A surface that mixes acidic side chains with cysteines and aromatic rings poses two chemical problems: a binder must accommodate the charges and fit closely against the less polar patches between them. The target here, a cytoplasmic protein from Stappiaceae, offered such a surface to an antibody Fv. All structures and binding effects described below were computed, and none was measured.

Target: MNPDAVVAAHKLSTRQRQRYQNDTQVGCFYCEAVFLAKEIEEWCNEIGEREVTAMCPRCGIDSVISIQEVAELGVSGEEFPKLLKAMSRRWFRQ

Starting Fv: VH: EVKLEESGGGLVQPGGSMKLSCAASGFELSEYLMDWVRQSPEKGLEWVAEIFLKGKDYATNYAESVKGRFTISRDDSRSVVYLQMNNLKPEDTGIYYCTGKSNKYWGQGTTLTVSS VL: DIVLTQSPASLAVSLGQRATISCRASESLLLRGIHKLNWFQQKAGQPPKFLIYAASNLQSGVPARFSGSGSGTDFSLIIHPVEEDDTAVYFCQQRINRSRTFGGGTKLEIK

A model of the two together, with the target as the first chain:
Amino acid sequence: MNPDAVVAAHKLSTRQRQRYQNDTQVGCFYCEAVFLAKEIEEWCNEIGEREVTAMCPRCGIDSVISIQEVAELGVSGEEFPKLLKAMSRRWFRQ
Amino acid sequence: EVKLEESGGGLVQPGGSMKLSCAASGFELSEYLMDWVRQSPEKGLEWVAEIFLKGKDYATNYAESVKGRFTISRDDSRSVVYLQMNNLKPEDTGIYYCTGKSNKYWGQGTTLTVSS
Amino acid sequence: DIVLTQSPASLAVSLGQRATISCRASESLLLRGIHKLNWFQQKAGQPPKFLIYAASNLQSGVPARFSGSGSGTDFSLIIHPVEEDDTAVYFCQQRINRSRTFGGGTKLEIK
């Protein structure tokens, strides 16, 4: 997995609410689950903004990214699970 | 609608073993990270262990105090999470809660007492 | 390990008044603009109930008289006005790392 994409995709895991539609395909890079954005029930506050950042409905971590947005980084939909795994290793190593 | 029901607690001597079960209903267990939290008067609430989904190869993490002695596992087809506890110590005494959906759902707990 | 220190250990508050419960963390809980601190309520004989996530976000179904505030290492749970049903032990929890430390708890009694 391209290391630049792993770092760049991390920046897409905040303030997603206005960028997502209900049928947006998303994944969590903590638990590596994939689901639709309509499953997101909790949006946490950021400094200066209310309810803007997605919380994963499967594990509760603010680590959600979309397939569509990472495609703009050169990551295909088929590579998306590998990106989640690479991001999980990069950002949540033991 | 969502229920987590722990079982298998009881009285055990130091050095003994016990296996806890957590039966899940009202949601698809296979889609969620699950964990165990215990509670005692002396230490309060303590996170114990977590287990990830099949897609992360059922990876696990443990609190340092239980590493090497406890094993968390899951059987998604039966909708059950387990906690195998070996080489039990008096400090493992407490109420053990199964939790899910980022600690939004809790069972009623099952009590483990480790005493001579 | 991140240590969470709650104060006071217990307090008694008159019905209708304000209760303030403090949680201090041994290191900052701020990550990418989000304060990774949760609050739980536990009534006698019951499991903990999730109240507040990310320091200030109320869980669904939690009454508006509960609120959370704070930043960095210093956080508060505020109950105003307190009601008889609020008699419980309250715990803070950090979620900045995997170890998920809880505070020692604060017992609230309504006088």

Residues are numbered sequentially along each chain, not by an antibody convention. Each round mutated the template, meaning the best design up to that point, and was compared with it.

## Round 1

Light-chain G33P+Y53W was predicted to be severely damaging. In CDR-L1, G33 had made a backbone hydrogen bond to target I47, while framework Y53 lay against target E42 and C44. Proline lacks a backbone NH and tryptophan needs more room, so either could have interfered, but the variant could not be placed reliably on the target.

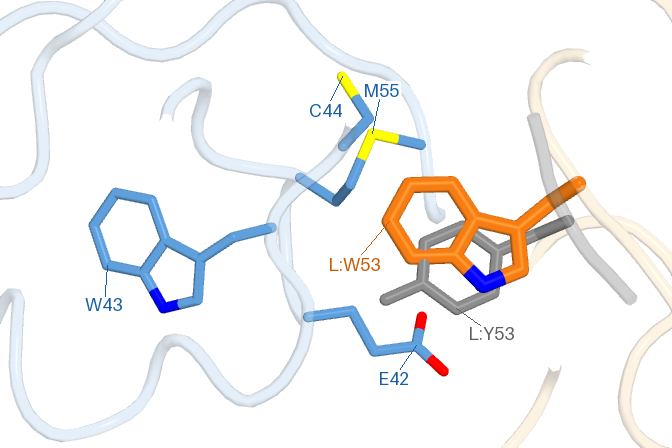
Light-chain Y53W near target E42, W43, C44 and M55, with the old side chain gray, the new one orange and target residues blue. Here and below, any dashes link polar atoms that lie close in one sampled model; the text counts only contacts that most of the models share.

## Round 2

Heavy-chain L33I + light-chain G33S was predicted to be tolerated. The CDR-H1 isoleucine kept leucine's contacts with target Y30 and C59 and added C31, while the serine met target E46. Backbone hydrogen bonds to target R58 and I47 disappeared, as did heavy-chain E31's salt bridge to R58. New packing may have offset the losses, and the template stayed.

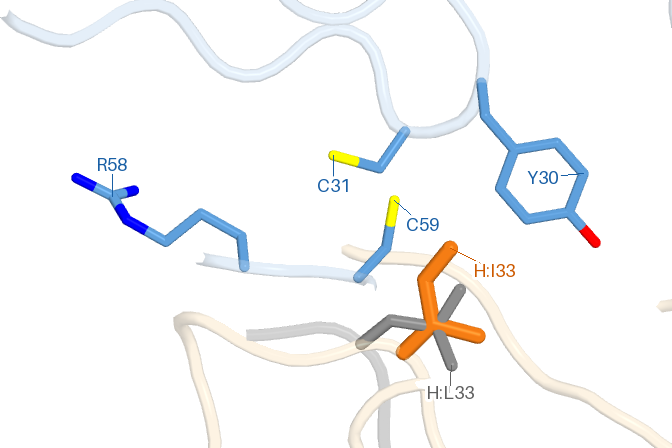
Heavy-chain L33I beside target Y30, C31, R58 and C59.

## Round 3

With heavy-chain F52Y + light-chain K36V, predicted affinity decreased sharply. F52 in CDR-H2 had rested on target Y30 and C31, and K36 in CDR-L1 had paired with target D62. The mutations added a hydroxyl and removed a charge, but no dependable model emerged to separate their effects.

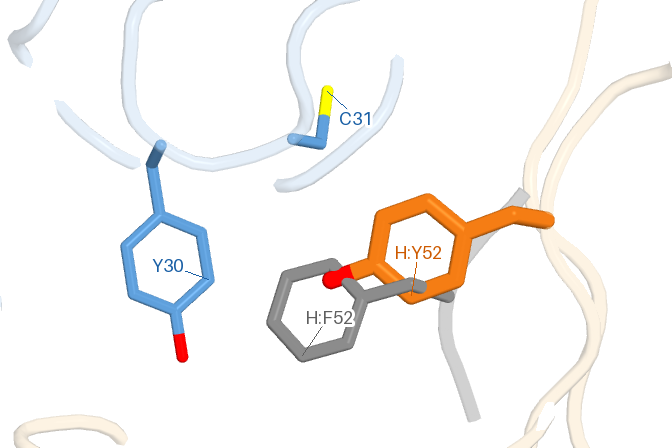
Heavy-chain F52Y beside target Y30 and C31.

## Round 4

Heavy-chain K56T left predicted affinity essentially unchanged and was not adopted. The CDR-H2 lysine had formed a salt bridge with target E32 and a hydrogen bond with target S88. Threonine kept only the packing against E32, suggesting that those polar bonds were dispensable in this template.

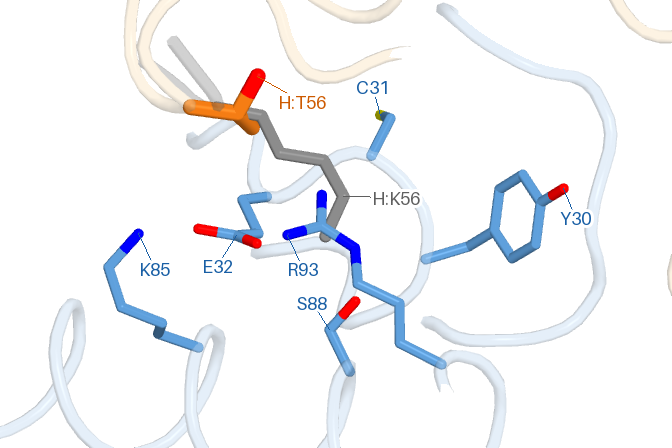
Heavy-chain K56T among target Y30, C31, E32 and S88.

## Round 5

The variant carrying heavy-chain L53N + light-chain N57R was predicted to bind much worse. L53 had touched target A33, and N57 in CDR-L2 had hydrogen-bonded to both the backbone and side chain of target N45. Losing a nonpolar contact or a short polar partner could have mattered, though the modelled placement was too uncertain to tell.

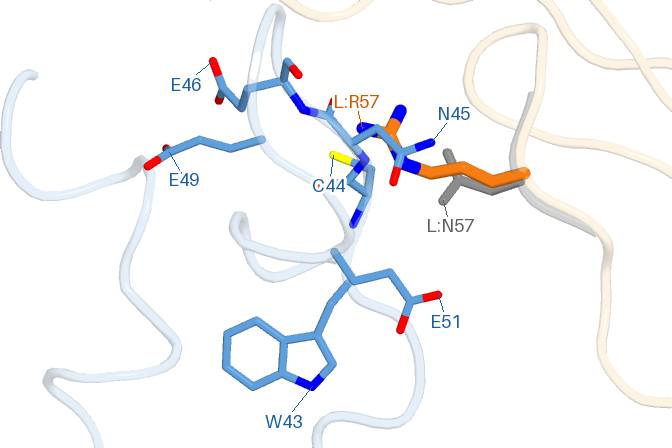
Light-chain N57R, laid onto the earlier design's pose, near target C44, N45 and E46.

## Round 6

Heavy-chain K101L was predicted to be tolerated, without displacing the template. This CDR-H3 position exchanged a salt bridge with target E41 for packing against target R58, and neighboring heavy-chain S102 gained a hydrogen bond to the target C59 backbone. These gains apparently compensated for the missing ion pair.

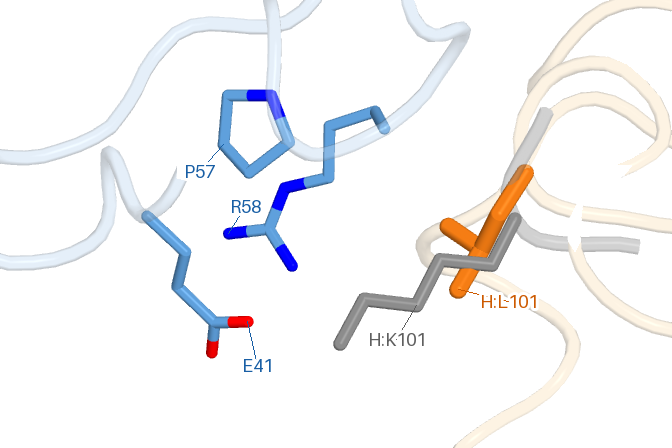
Heavy-chain K101L near target E41, P57 and R58.

## Round 7

Predicted affinity decreased with heavy-chain L53V. Leucine had reached from CDR-H2 to target A33. Valine is also nonpolar but shorter, so reach may have mattered, although no trustworthy pose was available to confirm this.

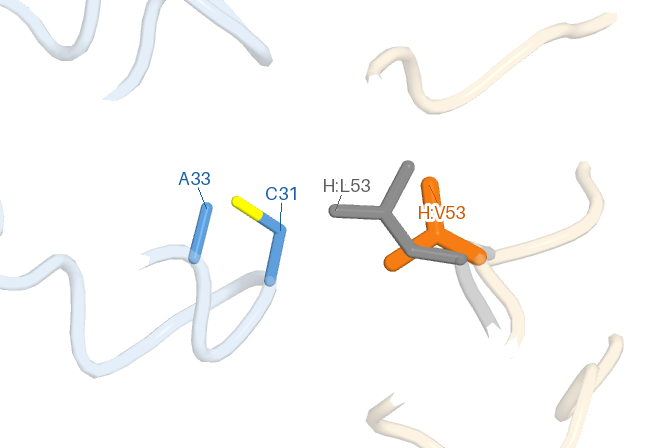
Heavy-chain L53V near target C31 and A33.

## Round 8

Heavy-chain K56L was predicted to be damaging, and its position on the target was uncertain. Leucine could not reproduce lysine's bonds to target E32 and S88, but threonine had lost them too. Charge alone therefore did not explain the result; leucine's greasy, branched end may have suited this polar spot poorly.

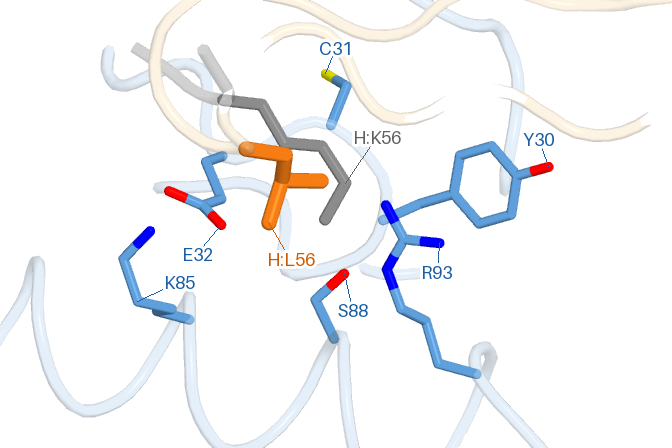
Heavy-chain K56L among target Y30, C31, E32 and S88.

## Round 9

Light-chain K36E+Q59R was predicted to be advantageous and became the template. In CDR-L2, arginine replaced glutamine's hydrogen bond to target E42 with a salt bridge. E36, however, put a negative charge beside target D62, where lysine had supplied an attractive one. The new ion pair may have outweighed that repulsion, but neither mutation was tested alone.

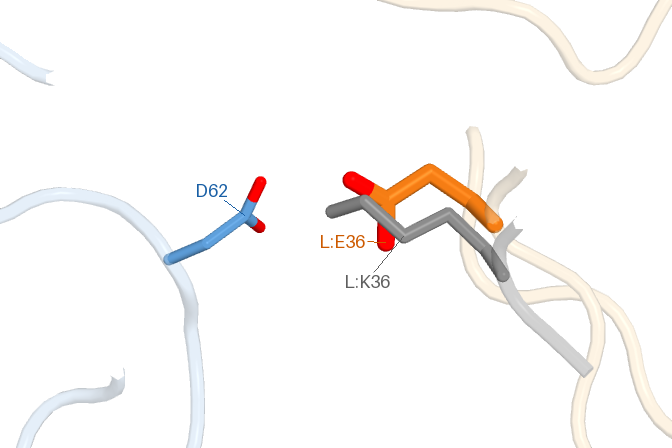
Light-chain K36E beside target D62.

## Round 10

Heavy-chain S102L + light-chain Y53S caused a large decrease in predicted affinity. Leucine met target I61 but gave up serine's contacts with C59 and G60. Tyrosine had covered target E42, C44 and M55 and hydrogen-bonded to the W43 backbone, whereas its replacement only grazed M55. Light-chain N57 also lost its hold on target N45, so the cost may have been spread across both chains.

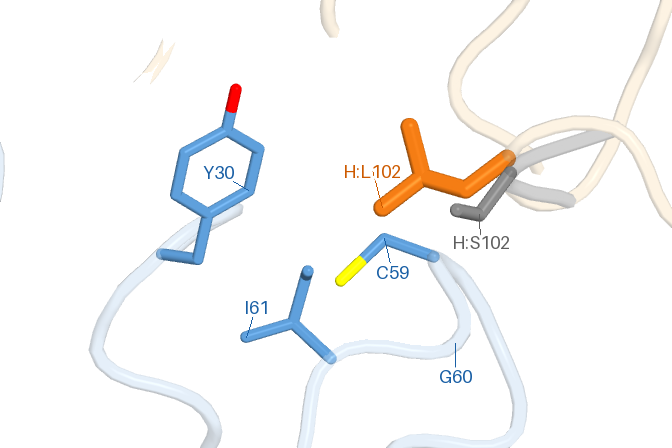
Heavy-chain S102L near target C59, G60 and I61.

## Round 11

With heavy-chain G55P + light-chain I34V, the Fv was predicted to bind better, and both mutations were kept. Glycine had scarcely reached target E32, while proline settled against E32 and A33 and may have stiffened CDR-H2. The CDR-L1 valine retained target C44 and E46 but lost T53 and D62. The added packing suggested a benefit from proline, without isolating it.

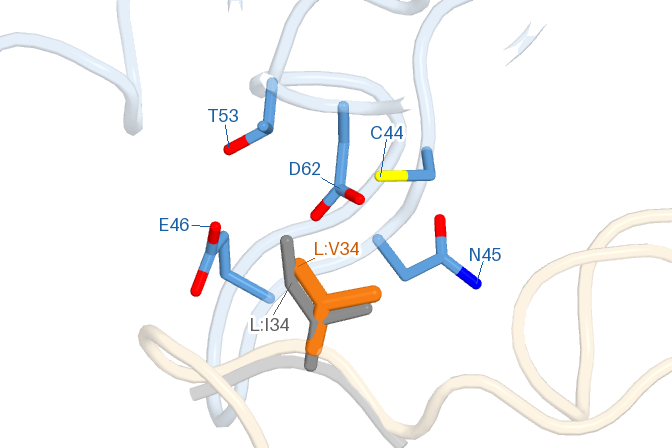
Light-chain I34V among target C44, E46, T53 and D62.

## Round 12

Heavy-chain K56N was predicted to be strongly damaging. Asparagine still touched target E32 and bonded to the C31 backbone, but lost lysine's salt bridge to E32 and hydrogen bonds to Y30 and S88. Heavy-chain P55 also lost its packing. Since threonine had been tolerated before the proline arrived, the cost may have reflected the fit of the whole loop.

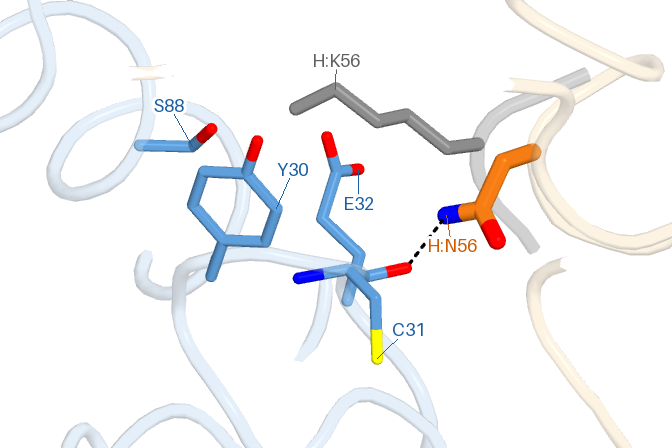
Heavy-chain K56N among target Y30, C31, E32 and S88.

## Round 13

Heavy-chain F52Y, this time alone, lowered predicted affinity greatly. The ring still lay on target Y30 and C31, but heavy-chain K56 lost its hydrogen bond to the Y30 backbone. The extra hydroxyl may have crowded this patch or been costly to bury, which would also fit round 3.

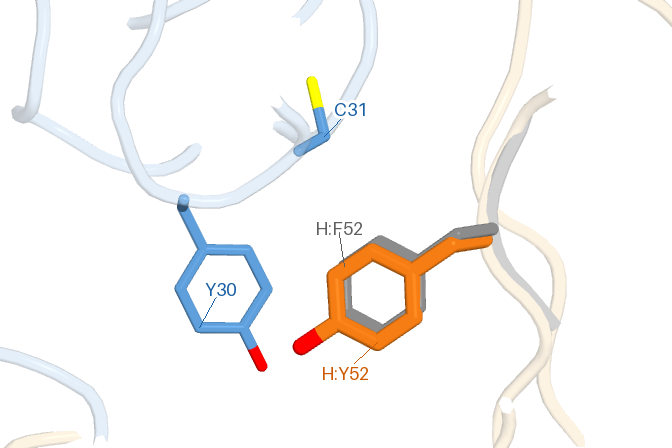
Heavy-chain F52Y against target Y30 and C31.

## Round 14

Predicted affinity increased with heavy-chain S102G, which joined the template. Serine's hydrogen bond to the target C59 backbone vanished, and glycine only brushed C59 and G60. Meanwhile heavy-chain K104 switched its salt bridge from target E41 to E42. The contacts did not clearly explain the gain, though glycine may have let CDR-H3 settle with less strain.

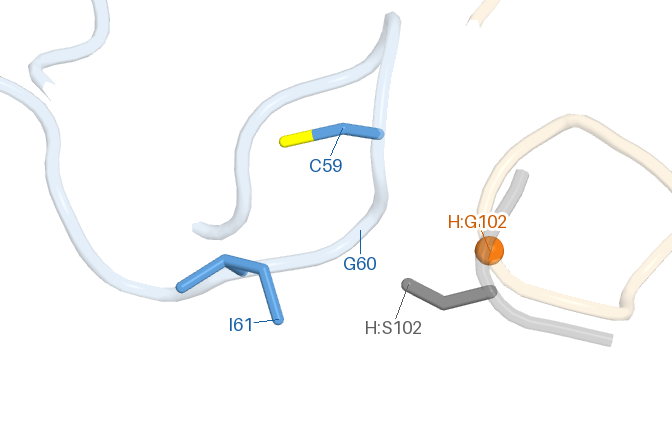
Heavy-chain S102G near target C59, G60 and I61.

## Round 15

The heavy-chain Y32D+K101N variant was predicted to bind far worse. Aspartate kept little of the CDR-H1 tyrosine's contact with target R58. Asparagine bonded to the target P57 backbone but lost lysine's packing there and its salt bridge to E41, which heavy-chain K104 took up. Leucine had been tolerated at 101, so lost packing seemed a likelier cause than lost charge.

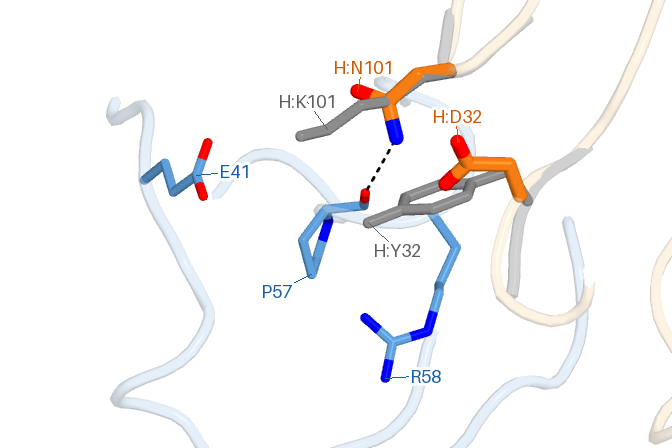
Heavy-chain Y32D+K101N near target E41, P57 and R58.

## Round 16

Heavy-chain E50D brought a steep decrease in predicted affinity. The CDR-H2 glutamate had hydrogen-bonded to target Y30, which aspartate hardly reached, and heavy-chain P55 lost contact with target A33. The charge was unchanged, so the missing methylene probably left the carboxylate too far from its partner.

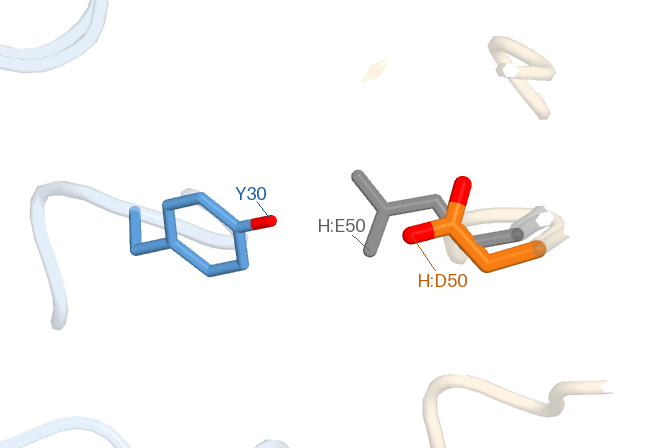
Heavy-chain E50D beside target Y30.

## Round 17

Light-chain R98I was predicted to be advantageous and was carried forward. The CDR-L3 arginine had hydrogen-bonded to the backbone of target F92 and R93. Isoleucine surrendered those bonds, kept the packing against F92 and Q94, and extended it to Y30 and R93. A compact hydrophobic group apparently suited this partly aromatic patch better than a charged one.

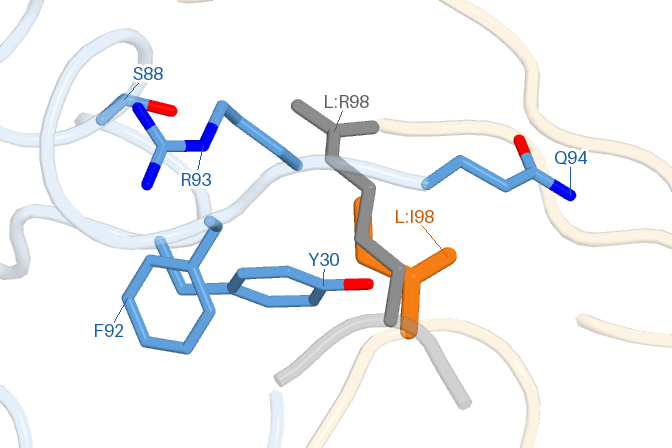
Light-chain R98I among target Y30, F92, R93 and Q94.

## Round 18

Heavy-chain Y32F+E50Y was predicted to be highly damaging. Phenylalanine kept the contact with target R58 and added P57. Tyrosine at 50 still hydrogen-bonded to target Y30 but lost glutamate's packing against it. The bulky, uncharged ring may have fitted poorly, although the modest contact changes did not settle which mutation was responsible.

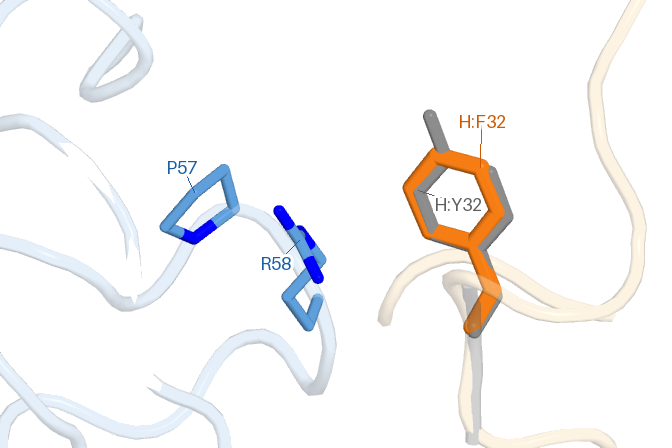
Heavy-chain Y32F beside target P57 and R58.

## The final design and the target's preferences

The round 17 template was the best overall and was predicted to bind far better than the starting Fv, with a confidently modelled interface. It carried heavy-chain G55P+S102G and light-chain I34V+K36E+Q59R+R98I.

Final Fv: VH: EVKLEESGGGLVQPGGSMKLSCAASGFELSEYLMDWVRQSPEKGLEWVAEIFLKPKDYATNYAESVKGRFTISRDDSRSVVYLQMNNLKPEDTGIYYCTGKGNKYWGQGTTLTVSS VL: DIVLTQSPASLAVSLGQRATISCRASESLLLRGVHELNWFQQKAGQPPKFLIYAASNLRSGVPARFSGSGSGTDFSLIIHPVEEDDTAVYFCQQRINISRTFGGGTKLEIK

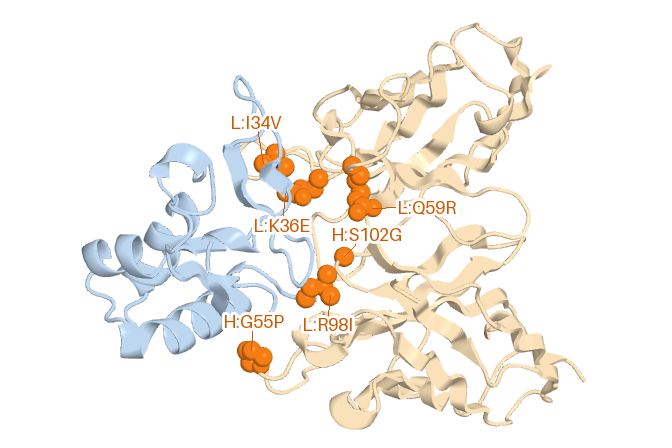
The whole final complex, with the target pale blue, the binder pale orange and side chains that differ from the start as orange spheres.

The predictions favored a close fit around target Y30 and C31: heavy-chain E50 for its reach, F52 for its plain aromatic ring, and a branched hydrophobic residue at 33. Light-chain I98 extended this nonpolar contact to target F92. In CDR-H2 they favored L53 and K56, along with P55 against target E32 and A33, and in CDR-H3 the minimal G102.

Positive side chains at heavy-chain 101 and 104 and light-chain 59 met target E41 and E42, although leucine could stand in at 101. Heavy-chain Y32 against target R58, and light-chain Y53 and N57 along target C44 and N45, appeared worth keeping, but were changed only in pairs. Light-chain E36 and V34 likewise arrived with partners and were not shown to help on their own.

The clearest heavy-chain changes to avoid, by prediction, were shortening E50 or L53, adding a hydroxyl to F52, and placing leucine or asparagine at 56. Side-chain length and shape often appeared to matter more than keeping every hydrogen bond or salt bridge.